# Mutating a helical minibinder against a MoaD/ThiS family protein

How do you get a helix to hold a surface that mixes greasy side chains with polar ones and exposed backbone? Covering hydrocarbon generally pays, but a polar group that loses its water needs a new partner. That is the problem on this bacterial MoaD/ThiS family protein, which presents a partly hydrophobic sheet, polar loops and a small-residue C-terminal tail.

Target: MDPGTHITVQVPGPLRAYCAGARELSVSAANVQAALLDLERRYPTLYAGVCHETGAVRRHINLFVNSNNVRDLQGVDTPLAPGDVLIILPSVSGG

Starting binder, 87 residues: SEAEKLEAMRMLLELSDMVAELTKLLEAGKTDPEAFREFLEEAEKFKKLFKELDAFAKRVKAKKSFMESLYKHNEKFEELMEEAKKQ

A model of the two together, with the target as the first chain:
């Protein structure tokens, strides 16, 4: 068993109810997609808030690896290194 | 540095959480004076954190996308404040 890449997922306030109020989750995953699939397995309601049933990230959800939006990287294929932080940040909308 | 940019991201997440909380408090404050008092207190905290993050992000040369997100959060905050004045 590969020991995996231990990273932290930062959960926005509106979604914390779906992971028992946790602000952060420890995840072992080699890339963003694997991290999202780990969330699907362990916290299916949280996952549904981040991704469509097709597996695509919802339009109003921004994902960052540390300080970089994954749109500027390799999307969900973006690799993760030990100690990386995957940040889930909802977009804000006017009115 | 990368550590400073990560700290800026953590602060932005805090602002995002505050916008969500302010939205809830404003709605509750329509019928609950204590919730409206909490809204005003949280609004003051938002203003202070926004000023701090704006200055910090400029100093660490945060990306344009970060700055855009920061200002969109402040836009939403100002909308909530305008709505609050109608109450």
């Amino acid at each position: 068993m590969d020991p995996g890449t231990h990273i932290t997922v930062q959960v926005p306030g509106p979604l914390r109810a779906y992971c028992a109020g946790a602000r952060e989750l420890s995840v072992s995953a080699a890339n963003v997609q694997a991290a999202l699939l780990d969330l699907e397995r362990r916290y299916p309601t949280l996952y549904a808030g981040v991704c469509h049933e097709t597996g695509a990230v919802r339009r109003h959800i921004n994902l960052f690896v540390n300080s970089n939006n994954v749109r500027d990287l390799q999307g969900v294929d973006t690799p993760l290194a030990p100690g990386d932080v995957l940040i889930i940040l909802p977009s804000v909308s006017g009115g | 540095s990368e550590a400073e940019k990560l700290e800026a991201m953590r602060m932005l997440l805090e602002l995002s959480d505050m916008v969500a909380e302010l939205t809830k408090l404003l709605e509750a404050g329509k019928t609950d004076p204590e919730a409206f008092r909490e809204f005003l207190e949280e609004a003051e905290k938002f203003k202070k954190l926004f000023k701090e993050l704006d200055a910090f992000a400029k100093r660490v040369k945060a990306k344009k996308s970060f700055m855009e997100s920061l200002y969109k959060h402040n836009e939403k905050f100002e909308e909530l404040m305008e709505e609050a004045k109608k109450q």

Every structure and binding outcome here is a computer prediction, not a measurement. Each mutant is built on the running best and compared with it, beginning with the starting binder.

## K76T

Binder K76, on helix 3, rests against V92 in the target's tail. Once it becomes threonine, the binder is predicted to grip more loosely. T76 only grazes V92, and the salt bridge from binder R10 to target E24 disappears. Lysine's long hydrocarbon stem probably covers the valine better.

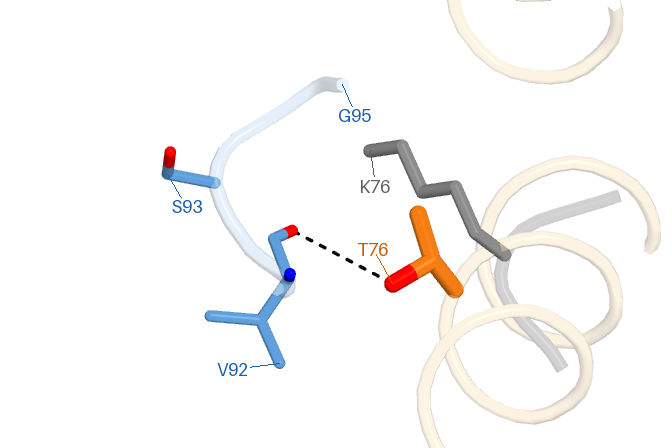
K76T near target V92, S93 and G95, with the old side chain gray, the new one orange and target residues blue. In every panel, a dashed line is a polar contact in that particular model; the text goes by what most predictions agree on, which may be fewer bonds.

## E2H

Binder E2, at the start of helix 1, just brushes target S67. For E2H, the predicted direction of binding is flat. Histidine settles against target N66, but this peripheral contact seems to add little, and E2 stays.

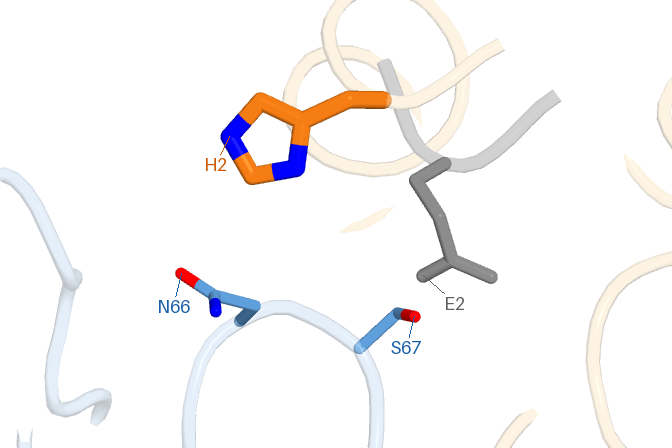
E2H beside target N66 and S67.

## L6R+K72E

Binder L6 lies against target N66, while K72 skims target V92. With both mutations, the modelled complex weakens. R6 finds no lasting partner, though E72 hydrogen-bonds to target S91 and touches S93. Helix 1 also trades contacts, gaining target I87 and R23 while losing P12 and E24. Losing the leucine may outweigh the new tail contacts, but the pair cannot separate these effects.

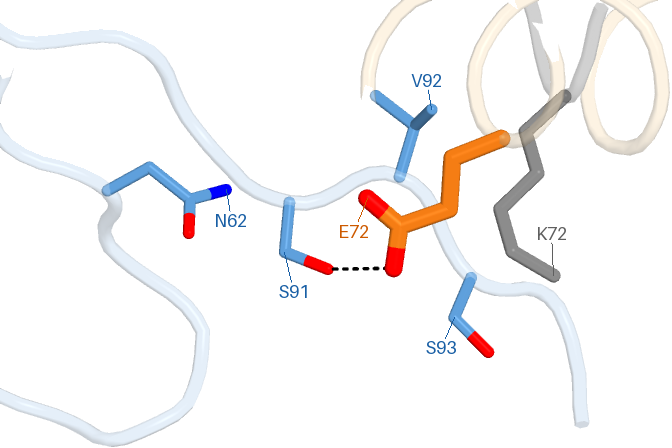
K72E with target N62, S91, V92 and S93.

## K5F

Binder K5 makes only glancing contact with target S67. Once phenylalanine replaces it, the expected grip is looser. F5 does lie against S67, but the binder loses its R10 salt bridge and the contact between its A20 and target P14. A small polar serine is probably poor compensation.

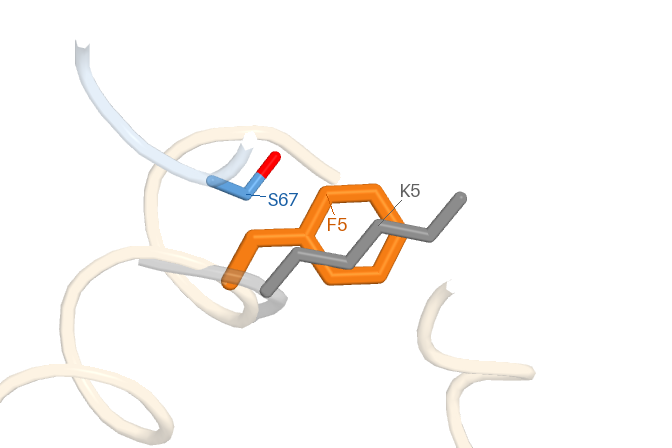
K5F next to target S67.

## L6W

Binder L6, which contacts target N66, now becomes tryptophan. Predicted binding heads steeply downward. The model cannot place the binder with confidence, so there are no new contacts to interpret. The indole may simply be too large for this spot.

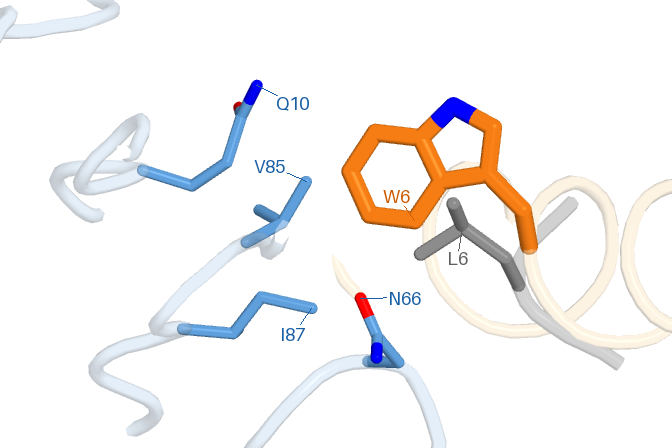
L6W with target Q10, N66, V85 and I87.

## R10G+V19A

Binder R10 forms the salt bridge to target E24, and V19 grazes target V92. Owing to these mutations, the complex is predicted to weaken. Neither new residue keeps a target contact, although binder L13 gains target L89. Lost contacts and glycine's poor helix propensity are both plausible causes, and neither mutation is tested alone.

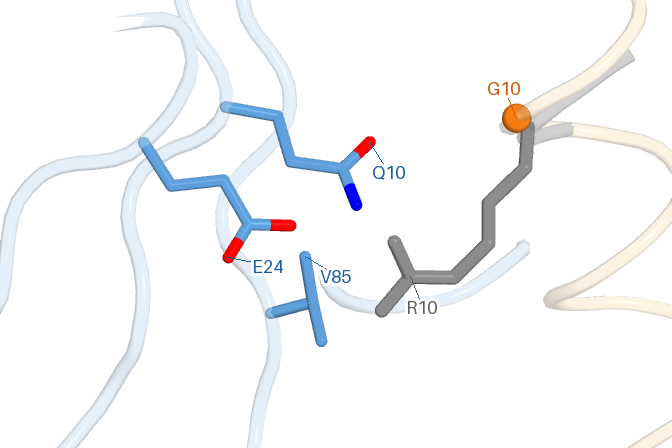
R10G with target Q10, E24 and V85.

## L12N

Binder L12 sits against L89 on the target's sheet. Once it becomes asparagine, the predicted grip is far looser, and no reliable binding geometry emerges. The likely reason is that a polar amide replaces a leucine-to-leucine contact and has nothing there to hydrogen-bond with.

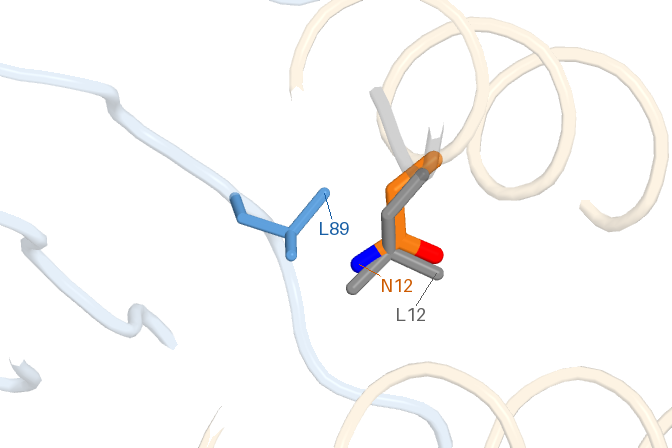
L12N beside target L89.

## S69L

Binder S69, on helix 3, scarcely reaches target L89. For S69L, predicted binding moves upward. Leucine spans target F64 and L89, and binder L13 also picks up L89, apparently filling out a hydrophobic cluster. The R10 salt bridge is lost, so it seems dispensable here. This mutant becomes the running best.

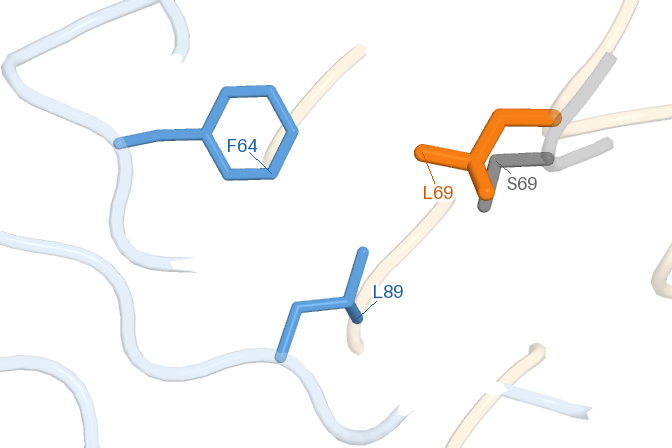
S69L with target F64 and L89.

## K72E+H73Y

Binder K72 brushes target V92, and H73 rests against it. With the two mutations together, the modelled complex strengthens. E72 hydrogen-bonds to target S91 and S93, while Y73 keeps V92 and hydrogen-bonds to the backbone of target P90. Binder S65 gains target N69 and D72, and binder L69 gains target N62, though binder L6 loses a contact with target V85.

Pinning the tail with hydrogen bonds is a plausible explanation, but this mutant cannot divide the credit. Both mutations carry forward.

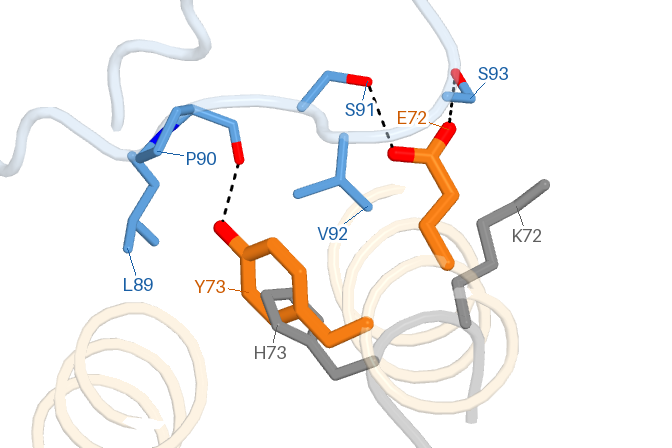
K72E+H73Y along target L89, P90, S91, V92 and S93.

## L69V

Binder L69 touches target N62, F64 and L89. Once it is shortened to valine, the binder is expected to hold on far more loosely. V69 keeps N62 and F64 but misses L89. Binder E72 also loses its bond to target S93, and binder Y73 loses target V92. Hydrophobicity alone appears insufficient without leucine's reach.

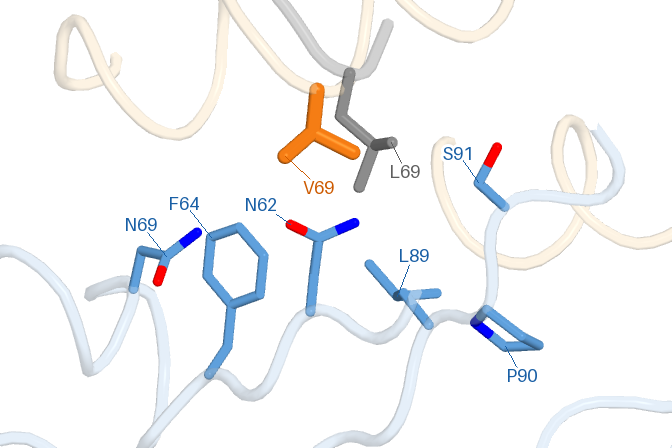
L69V with target N62, F64, N69, L89, P90 and S91.

## D17N

Binder D17 hydrogen-bonds to the backbone of target G13 and forms a salt bridge with target R16. With D17N, the predicted trend is downward. Asparagine retains the backbone bond but loses the salt bridge. Because the two side chains are nearly the same shape, the charge is probably what matters.

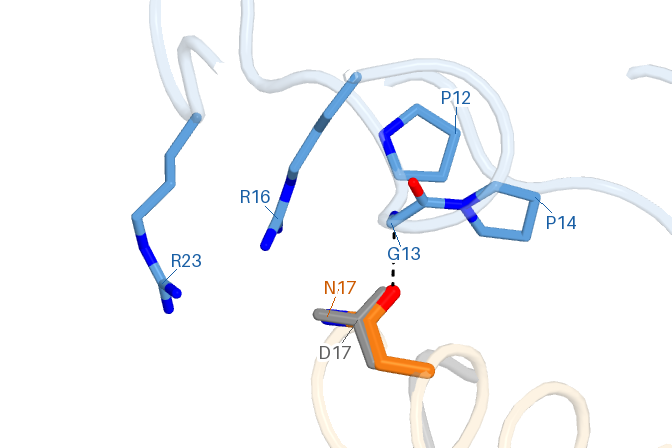
D17N with target P12, G13, P14, R16 and R23.

## Y73F

Binder Y73 contacts target V92 and bonds to the backbone of target P90. Owing to Y73F, the modelled complex weakens sharply. The ring touches target L89 and V92, but the hydrogen bond is gone. Binder L13 and L69 both lose target L89, with L69 gaining target S91, and binder S65 loses target N69. Only a hydroxyl has been removed, which suggests that its bond helps position the surrounding interface.

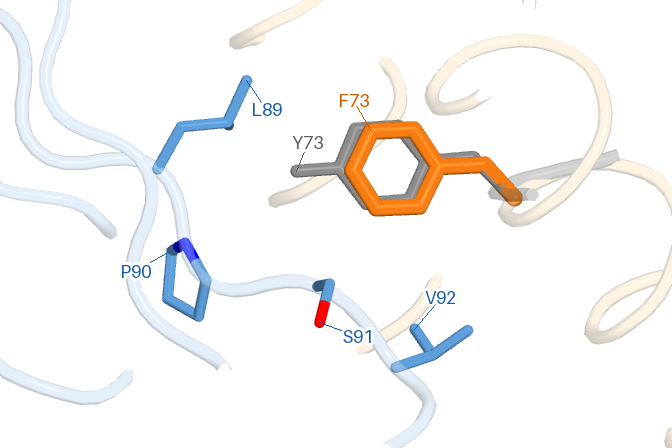
Y73F with target L89, P90, S91 and V92.

## S16M

Binder S16 lightly touches target L89 and P90. Once it becomes methionine, the predicted grip is about as tight as that of the running best. M16 reaches target P14, L89, P90 and V92, and these contacts do not explain the lack of gain. Serine stays.

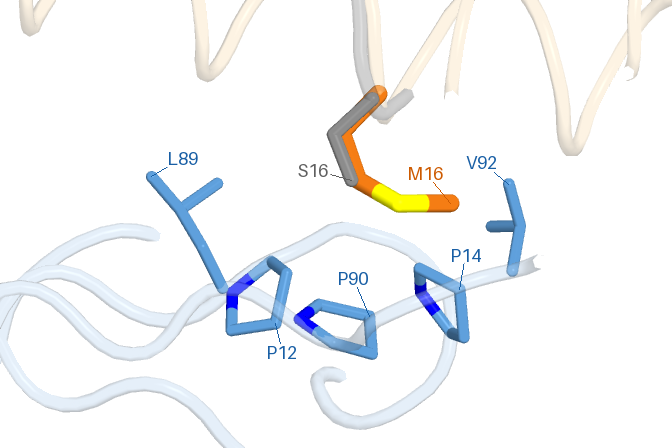
S16M among target P12, P14, L89, P90 and V92.

## M9I

Binder M9 lies across target F64, S67 and I87. For M9I, computed binding goes down. Isoleucine keeps F64 and I87 and trades S67 for L89. Methionine's flexible, unbranched chain may fit this surface better than a stiff, branched one.

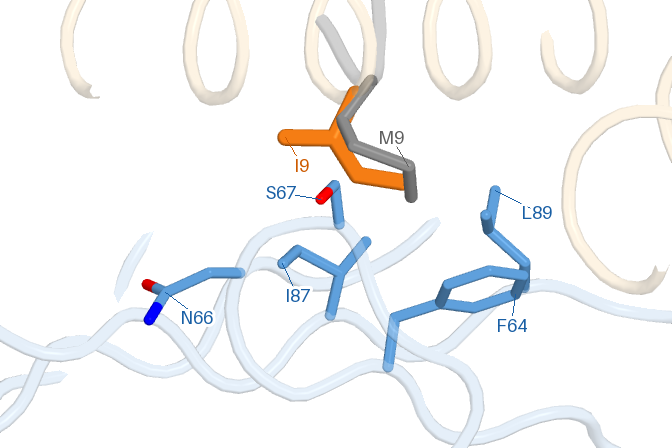
M9I with target F64, N66, S67, I87 and L89.

## E72D

Binder E72 hydrogen-bonds to target S91 and S93. With E72D, the complex is predicted to hold much as before. Aspartate touches both serines and bonds to the S93 side chain and the backbone of target V92 and S93. The tail seems to accommodate either length of carboxylate, and the running best keeps glutamate.

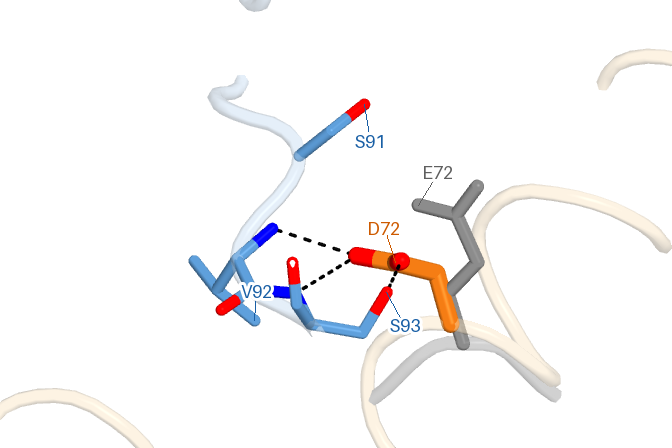
Binder mutation E72D with target S91, V92 and S93.

## E72T

Binder E72, with its bonds to target S91 and S93, now becomes threonine. Once that change is made, the modelled grip loosens. T72 only skims target V92. A short, neutral side chain apparently cannot replace the carboxylate's hydrogen bonds.

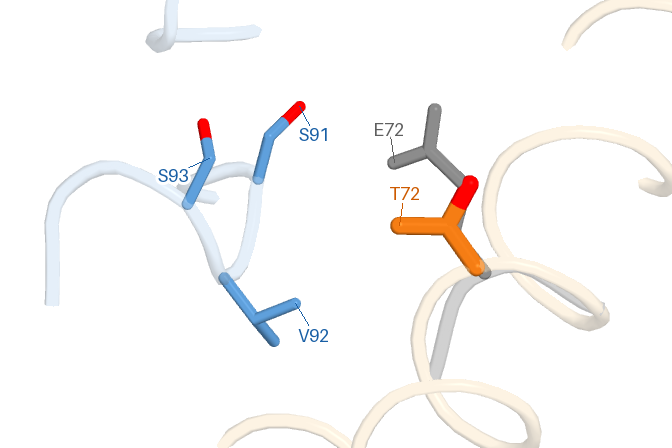
E72T with target S91, V92 and S93.

## L69M+E72Y

Binder L69 contacts target N62, F64 and L89, and binder E72 bonds to the tail serines. For this pair, predicted binding falls steeply. M69 keeps N62 and F64 but loses L89. Y72 lies against target S91 and V92 and bonds to the V92 backbone, without the serine bonds. Binder Y73 loses V92, and binder L6 trades target N66 for V85. The missing L89 contact echoes L69V, but either mutation could be responsible.

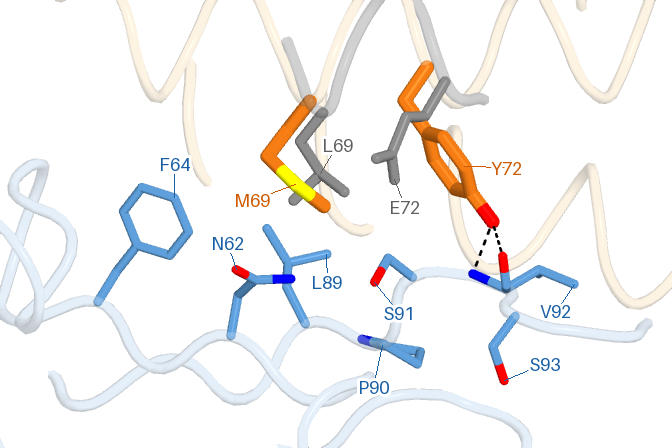
L69M+E72Y with target N62, F64, L89, P90, S91, V92 and S93.

## F66M

Binder F66, on helix 3, has no persistent contact with the target. Owing to F66M, the complex is predicted to strengthen. M66 merely grazes target F64, while binder L6 regains target V85 and binder S65 loses target N69. These small changes do not clearly explain the gain, though the helices may settle differently around a more flexible side chain. M66 carries forward.

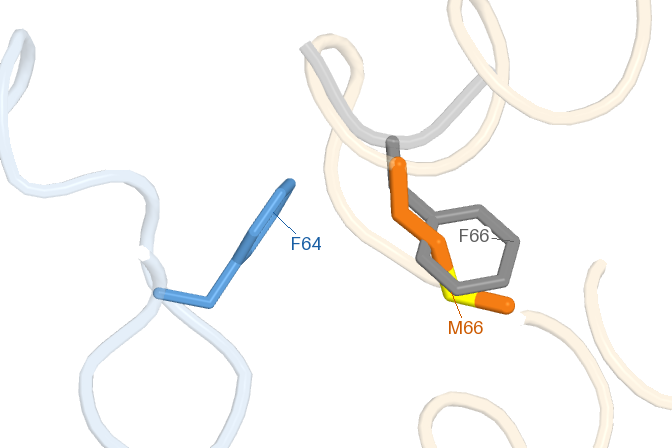
F66M near target F64.

## M9P

Binder M9, against target F64, S67 and I87, now becomes proline. Once it does, the expected grip is looser. P9 touches target N66, S67 and I87 but loses F64. Binder M66 moves closer to F64 and binder S65 regains target N69, while binder L6 loses target V85. Proline probably strains helix 1 and, like isoleucine, lacks methionine's flexible reach.

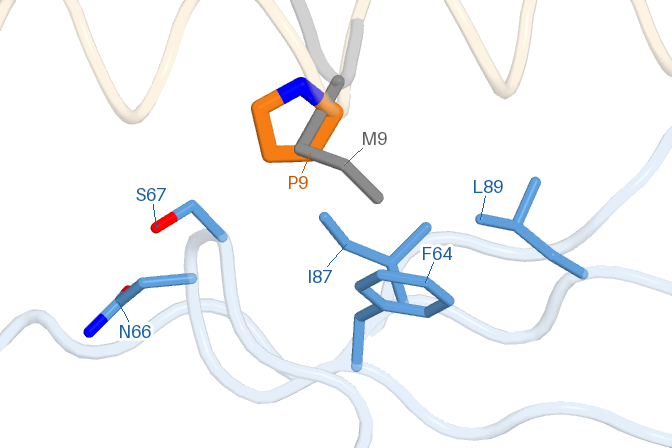
M9P with target F64, N66, S67, I87 and L89.

## The resulting binder

The overall best carries F66M+S69L+K72E+H73Y, all on helix 3. It is predicted to bind far better than the starting design, with a confidently modelled interface.

Final sequence: SEAEKLEAMRMLLELSDMVAELTKLLEAGKTDPEAFREFLEEAEKFKKLFKELDAFAKRVKAKKSMMELLYEYNEKFEELMEEAKKQ

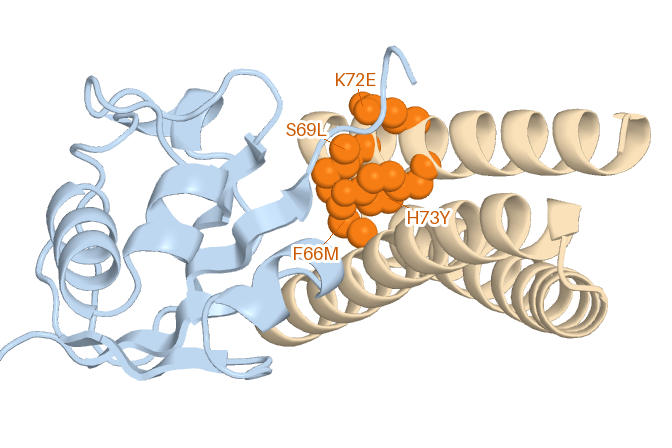
The whole final complex, with the target pale blue, the binder pale orange and side chains that differ from the start as orange spheres.

## What this target wants

The predictions favor well-fitted hydrophobic side chains over target F64, I87 and L89. On the binder, that means methionine at 9 and leucine at 12 and 69, supported by L13. Target L89 looks central, since every mutant in which binder position 69 loses it is predicted to bind far worse. Leucine is also preferred at binder position 6, beside target N66 and V85, and methionine does better than phenylalanine at binder position 66.

Around that core, the predictions favor specific polar partners. Binder position 17 wants a negative charge for target R16. The target's tail is best matched by either carboxylate at binder position 72 for its serines, tyrosine at 73 for the P90 backbone, and a long side chain such as lysine at 76 to cover V92.

On the binder, the modelled results argue against tryptophan at 6, asparagine at 12, isoleucine or proline at 9, valine at 69, and removing the charge at 17 or the hydroxyl at 73. Extra contact alone, as at binder positions 2, 5 and 16, brings no predicted gain.